The target is a DUF4123 domain-containing protein.

Target sequence: MLESINKNRNLISALVNHHFCIENVTKSSVLEVLKVSNTEVLEFDEKFDWSFLSDENSNNTTKPFLLFTEINEWSYLIWNVWDFEETKQMALFLSKELNTKVYYFFVDPWIATCRWVLADKGNLLASYYESHGKILNNDGNSEIGNILKKEDYFEDKFWNLYNSICQSIEILNKQQNVILTKGYLSR

Starting minibinder: NEISFEQFMLKEAYKSLSHLLREYANEDDGGLKDVILDRIKRLQKEIEKQEKKLEKMIKEYEEKKRQ

All the structures and outcomes below are computed predictions, and none has been tested in the lab.

The first mutant is Glu23Gln, and by the model's reckoning it is a stronger binder than the starting design. From the binder's first helix, glutamine hydrogen-bonds to the target's Ser131 and His132, just as glutamate did. The edit removes a negative charge, but the unchanged contacts don't explain the gain. This mutant becomes the reference, the design that further edits build on and are compared with.

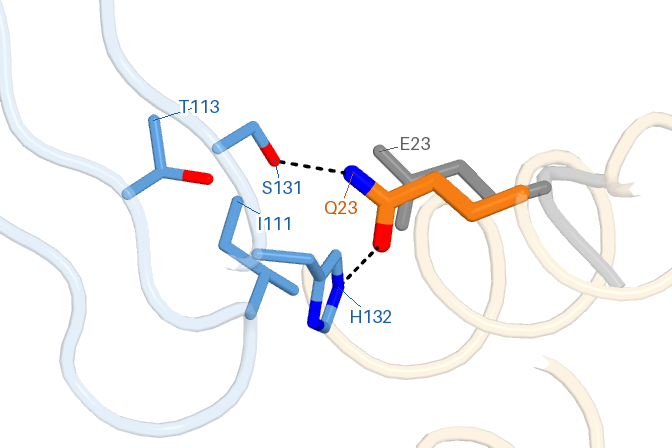
Glu23Gln, with the old side chain in gray, the new one in orange, and the target's Ile111, Thr113, Ser131 and His132 in blue. Only one of the repeated predictions is pictured each time, with dashes for its possible hydrogen bonds; only those that persist from model to model count as bonds in the text.

Under Glu27Leu, predicted affinity drops sharply. Glu27, in the loop between the binder's helices, forms a salt bridge with the target's Lys134, whereas uncharged leucine finds no lasting partner. Losing that charge pair is a likely cause, though other contacts shift too: binder His19 settles against target Trp82, and binder Glu2 loses its salt bridge to target Arg9. Glu27 stays.

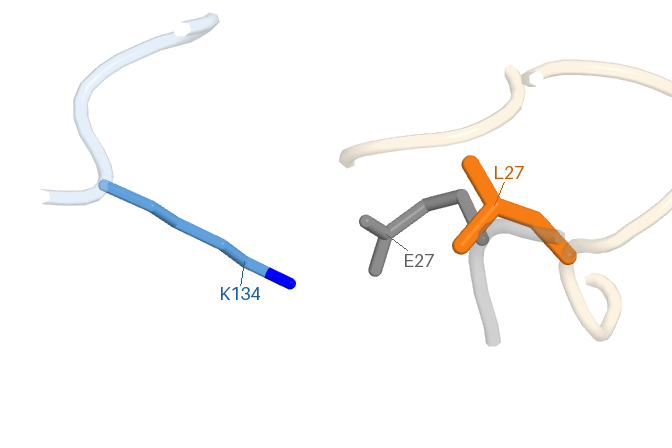
Glu27Leu beside the target's Lys134.

Asn1Tyr+Arg42Leu is predicted to perform far worse than the reference. At the binder's N-terminus, Asn1 makes backbone-to-backbone hydrogen bonds with the target's Glu46 and Phe48. Tyrosine loses these, keeping only the packing against target Lys47. Position 42, in the second helix, just grazes target Trp110 either way. Elsewhere, binder His19 gains contact with target Trp82, while binder Glu2 and Phe5 lose target Arg9 and Ser13, respectively. The broken backbone pairing is a plausible cause, but the edits can't be separated, and both are dropped.

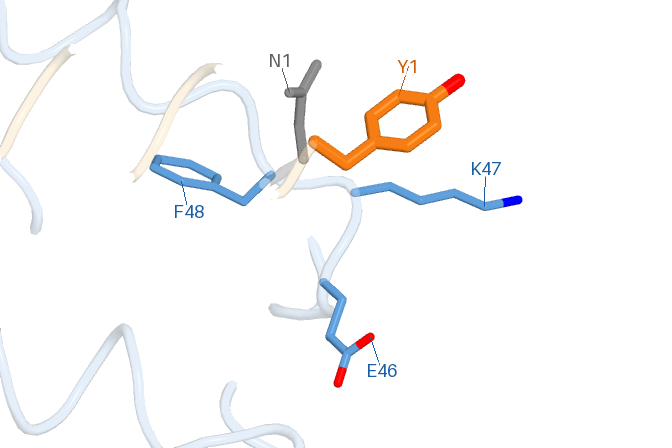
Asn1Tyr with the target's Glu46, Lys47 and Phe48.

In Phe8Ser+Lys11Gly, modelled recognition of the target is far poorer than in the reference. Originally, Phe8 in the first helix lies against the target's Trp50 and Leu53, and Lys11 pairs with its Glu56. The mutant can't be placed reliably on the target, so its contacts are unknown. Lost hydrophobic bulk, a lost charge and glycine's tendency to loosen helices could all contribute. Neither edit is kept.

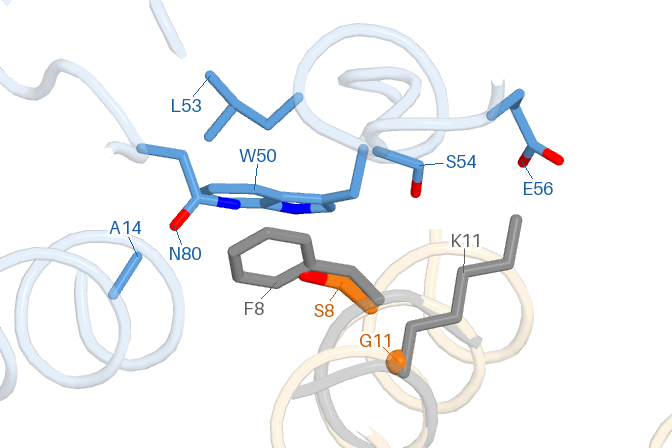
Phe8Ser+Lys11Gly laid onto the reference's pose, near the target's Trp50, Leu53 and Glu56.

The model rates Glu12Asp a weaker binder than the reference. Glu12 reaches from the first helix to hydrogen-bond with the target's Asn80 and Trp82, while aspartate only brushes target Asn17. Binder Phe5 also slips off target Ser13. Aspartate has the same charge but is one carbon shorter, which suggests that reach matters here. Glu12 remains.

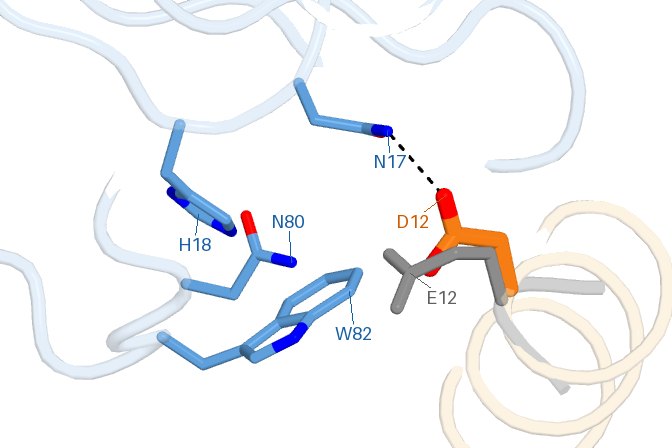
Glu12Asp among the target's Asn17, His18, Asn80 and Trp82.

With Leu20His, computed affinity falls steeply. Leu20, in the first helix, rests on the target's Ile111, and the mutant has no dependable binding pose. A polar ring is probably a poor substitute for leucine against such a greasy side chain, and the edit is discarded.

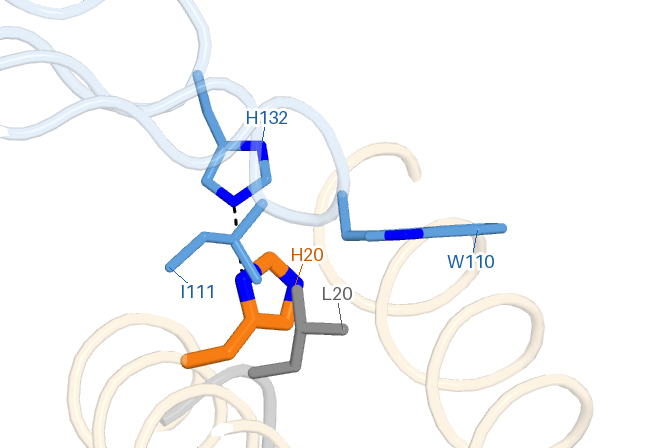
Leu20His near the target's Trp110, Ile111 and His132.

Leu43Tyr is expected to perform worse against the target than the reference. Both side chains pack against the target's Trp110 from the second helix, so the local contacts don't explain the decline. Farther away, binder Phe5 loses touch with target Ser13. The reference keeps leucine.

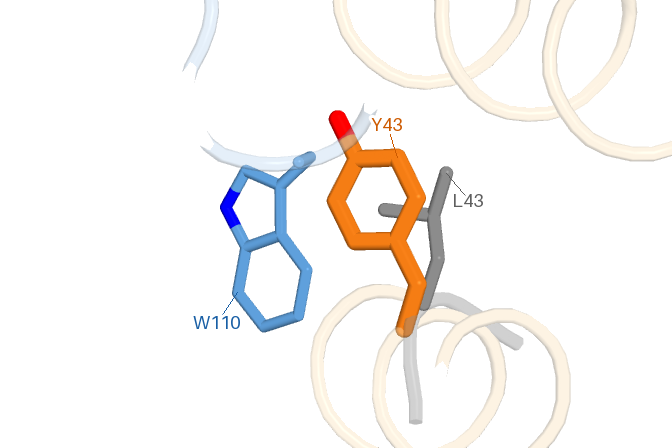
Leu43Tyr beside the target's Trp110.

In Asn1Leu, predicted recognition is poorer than in the reference. The backbone bonds to target Glu46 and Phe48 and the packing against Lys47 give way to a glancing contact with Glu46. Binder Glu2 and Phe5 also lose target Asn10 and Ser13, respectively. As with tyrosine, a bulkier, more hydrophobic side chain may disturb the terminal backbone. This edit is dropped too.

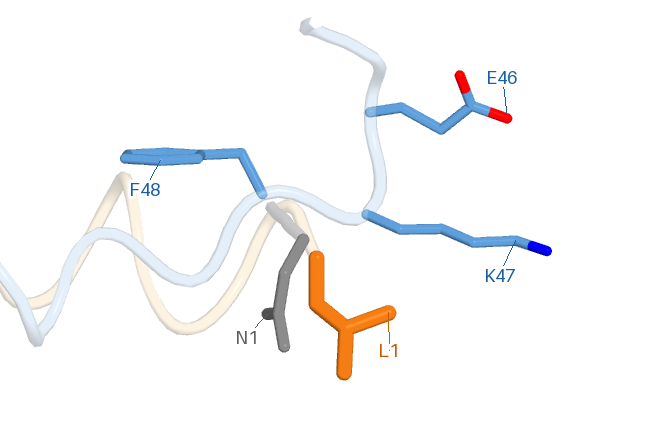
Asn1Leu with the target's Glu46, Lys47 and Phe48.

By the model's estimate, Asn1Ser+Glu46Phe binds more strongly than the reference. Serine keeps the backbone bonds to target Glu46 and Phe48, and replaces the packing against Lys47 with a backbone bond. The binder's own position 46, in the second helix, lies against target Trp110 before and after. A small terminal residue may ease backbone pairing, and phenylalanine may suit tryptophan's ring better than a charged group does. Neither edit can be credited alone, and both enter the new reference.

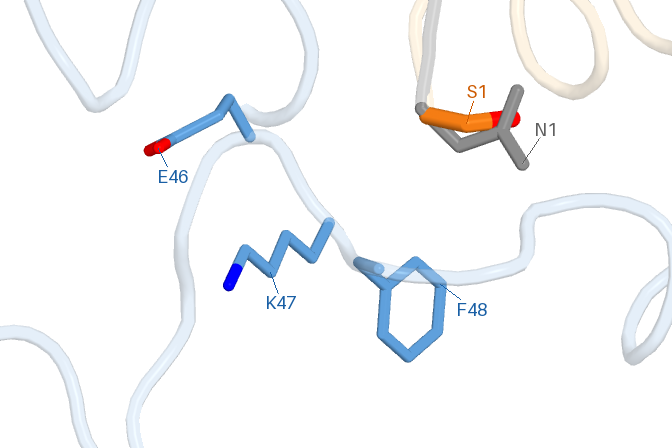
Asn1Ser with the target's Glu46, Lys47 and Phe48.

Under Glu2His+Leu43Met, modelled affinity goes down. At the start of the first helix, Glu2 has a salt bridge to target Arg9 and a hydrogen bond to target Asn10, whereas histidine merely skims target Glu46. Methionine keeps leucine's contact with target Trp110, though its more flexible chain may fit differently. Either edit could be responsible, and neither is carried forward.

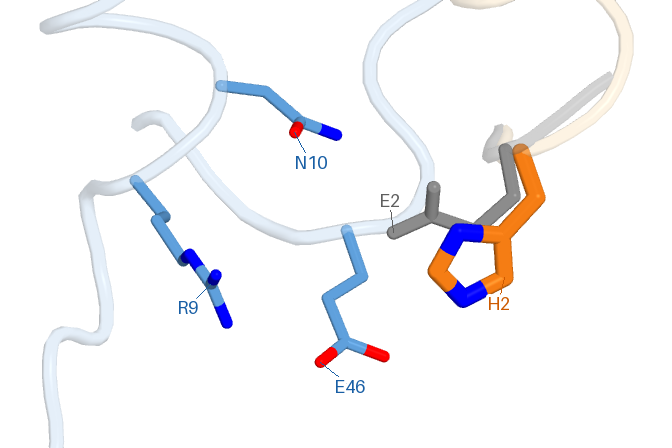
Glu2His near the target's Arg9, Asn10 and Glu46.

His19Gln+Gln23Asp is predicted to perform better than the reference. In the first helix, Gln19 packs against target Ile111 as histidine did. Asp23 still hydrogen-bonds to and rests against target His132, but gives up the bond to Ser131. Meanwhile, binder Arg39 moves its hydrogen bond from the backbone of target Pro109 to His132. A better polar network around that histidine may be the benefit, though each edit's share is unknown. Negative charge at position 23 is evidently acceptable in this setting, and the mutant becomes the reference.

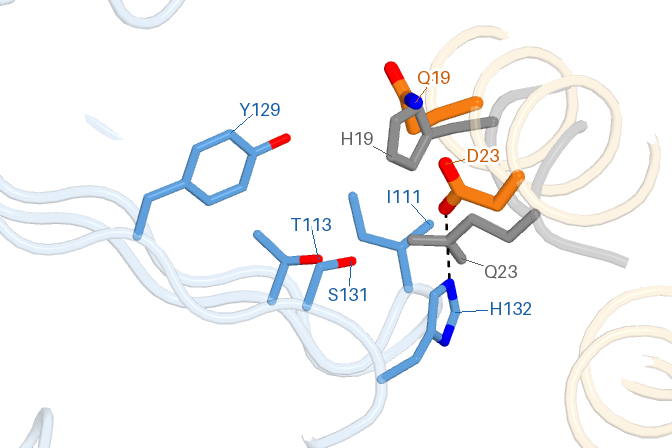
His19Gln+Gln23Asp with the target's Ile111, Ser131 and His132.

In Phe5Thr+Phe8Met, computed recognition is far poorer than in the reference. Both first-helix phenylalanines press against the target's Trp50, with Phe5 also reaching its Asn10 and Ser13, and Phe8 its Leu53. Without them, the model finds no convincing placement for the binder. This suggests an aromatic anchor, although neither ring is tested alone here. Both phenylalanines stay.

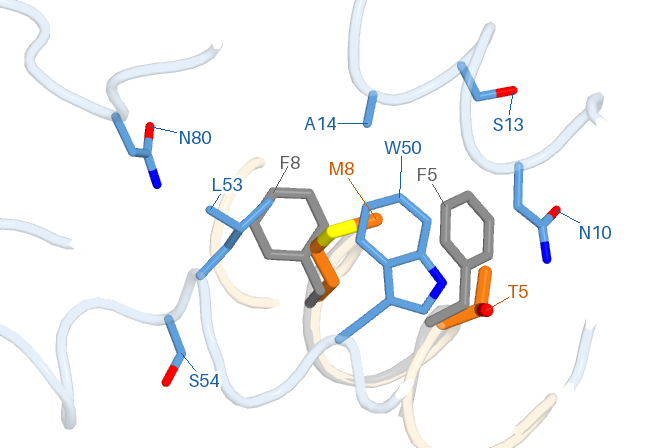
Phe5Thr+Phe8Met laid onto the reference's pose, near the target's Asn10, Ser13, Trp50 and Leu53.

The model judges Lys15Arg about as good a binder as the reference. From the first helix, arginine keeps lysine's packing against target Trp82 but loses the hydrogen bond to target Asn80, while binder Phe8 picks up target Ala14. Either long, positive side chain seems comfortable beside the tryptophan. With no clear gain, lysine stays.

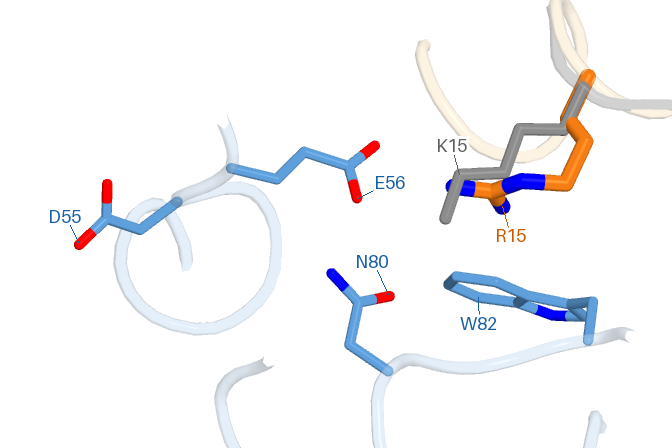
Lys15Arg among the target's Asp55, Glu56, Asn80 and Trp82.

With Phe5Tyr+Gln19Asn, predicted affinity drops a long way. Tyrosine still meets target Ser13 and Trp50, but trades Asn10 for Arg9. The shorter Asn19 only grazes target Ile111 and Trp82, and binder Lys15 comes off Trp82. The added hydroxyl may fit poorly, the lost reach may loosen the packing, or both. The reference is unchanged.

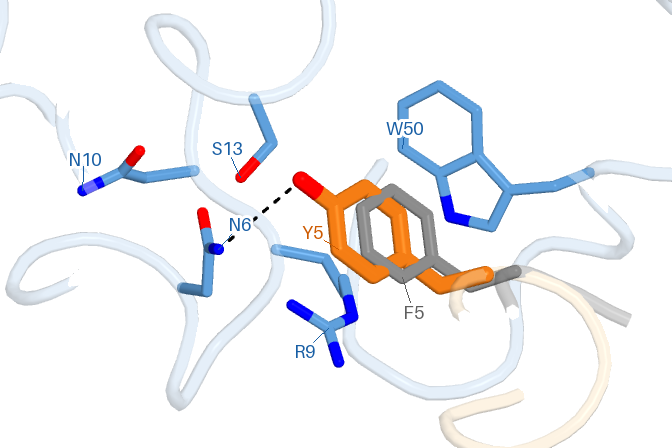
Phe5Tyr with the target's Arg9, Asn10, Ser13 and Trp50.

Glu2Tyr is expected to perform on par with the reference. Glutamate's salt bridge to target Arg9 and hydrogen bond to target Asn10 disappear, leaving only faint contact with the target's Asn10 and Glu46. Those polar bonds therefore look dispensable, and their loss alone is unlikely to explain the earlier declines. The edit is not adopted.

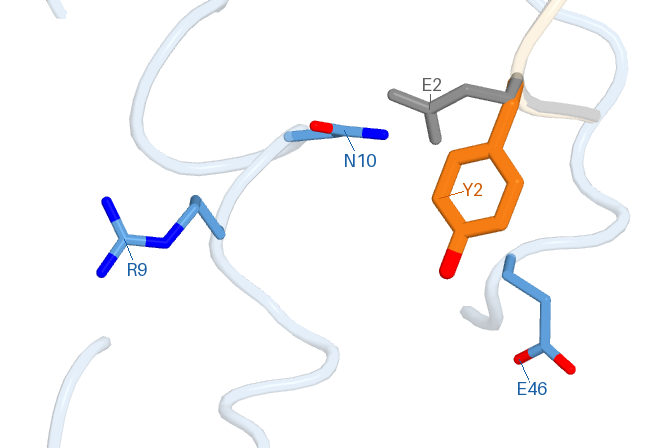
Glu2Tyr near the target's Arg9, Asn10 and Glu46.

The best design overall carries Asn1Ser+His19Gln+Glu23Asp+Glu46Phe relative to the start. It is predicted to bind far better than the starting design, and its interface is modelled with confidence.

Final sequence: SEISFEQFMLKEAYKSLSQLLRDYANEDDGGLKDVILDRIKRLQKFIEKQEKKLEKMIKEYEEKKRQ

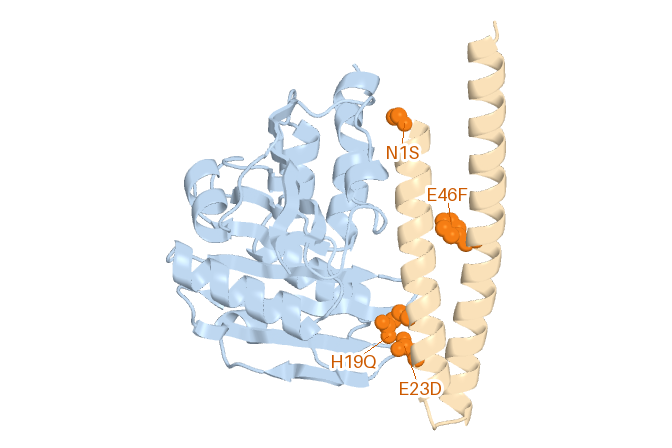
The final complex, with the target in pale blue, the binder in pale orange, and side chains that differ from the start as orange spheres.

For this target, the predictions favor a binder with several hydrophobic anchors: Phe5 and Phe8 against target Trp50, Leu20 against target Ile111, and Leu43 and Phe46 against target Trp110. Around these, they favor polar groups with suitable reach and charge. Binder Glu12 extends to target Asn80, Glu27 pairs with target Lys134, and Asp23 and Arg39 bond to target His132, with Gln19 packed on nearby Ile111. A small polar residue at binder position 1 appears to preserve backbone pairing with the target's loop from Glu46 to Phe48. Ser1, Gln19, Asp23 and Phe46 all arrive in paired edits, so their individual value is uncertain.

There is some freedom at binder position 15, which accepts lysine or arginine, and at position 2, which accepts glutamate or tyrosine. The predictions argue against a bulky hydrophobic residue at position 1, a shorter acid at 12, histidine at 20, leucine at 27 and tyrosine at 43. They also favor leaving Phe5 and Phe8 alone, since every paired edit that alters either one fares far worse.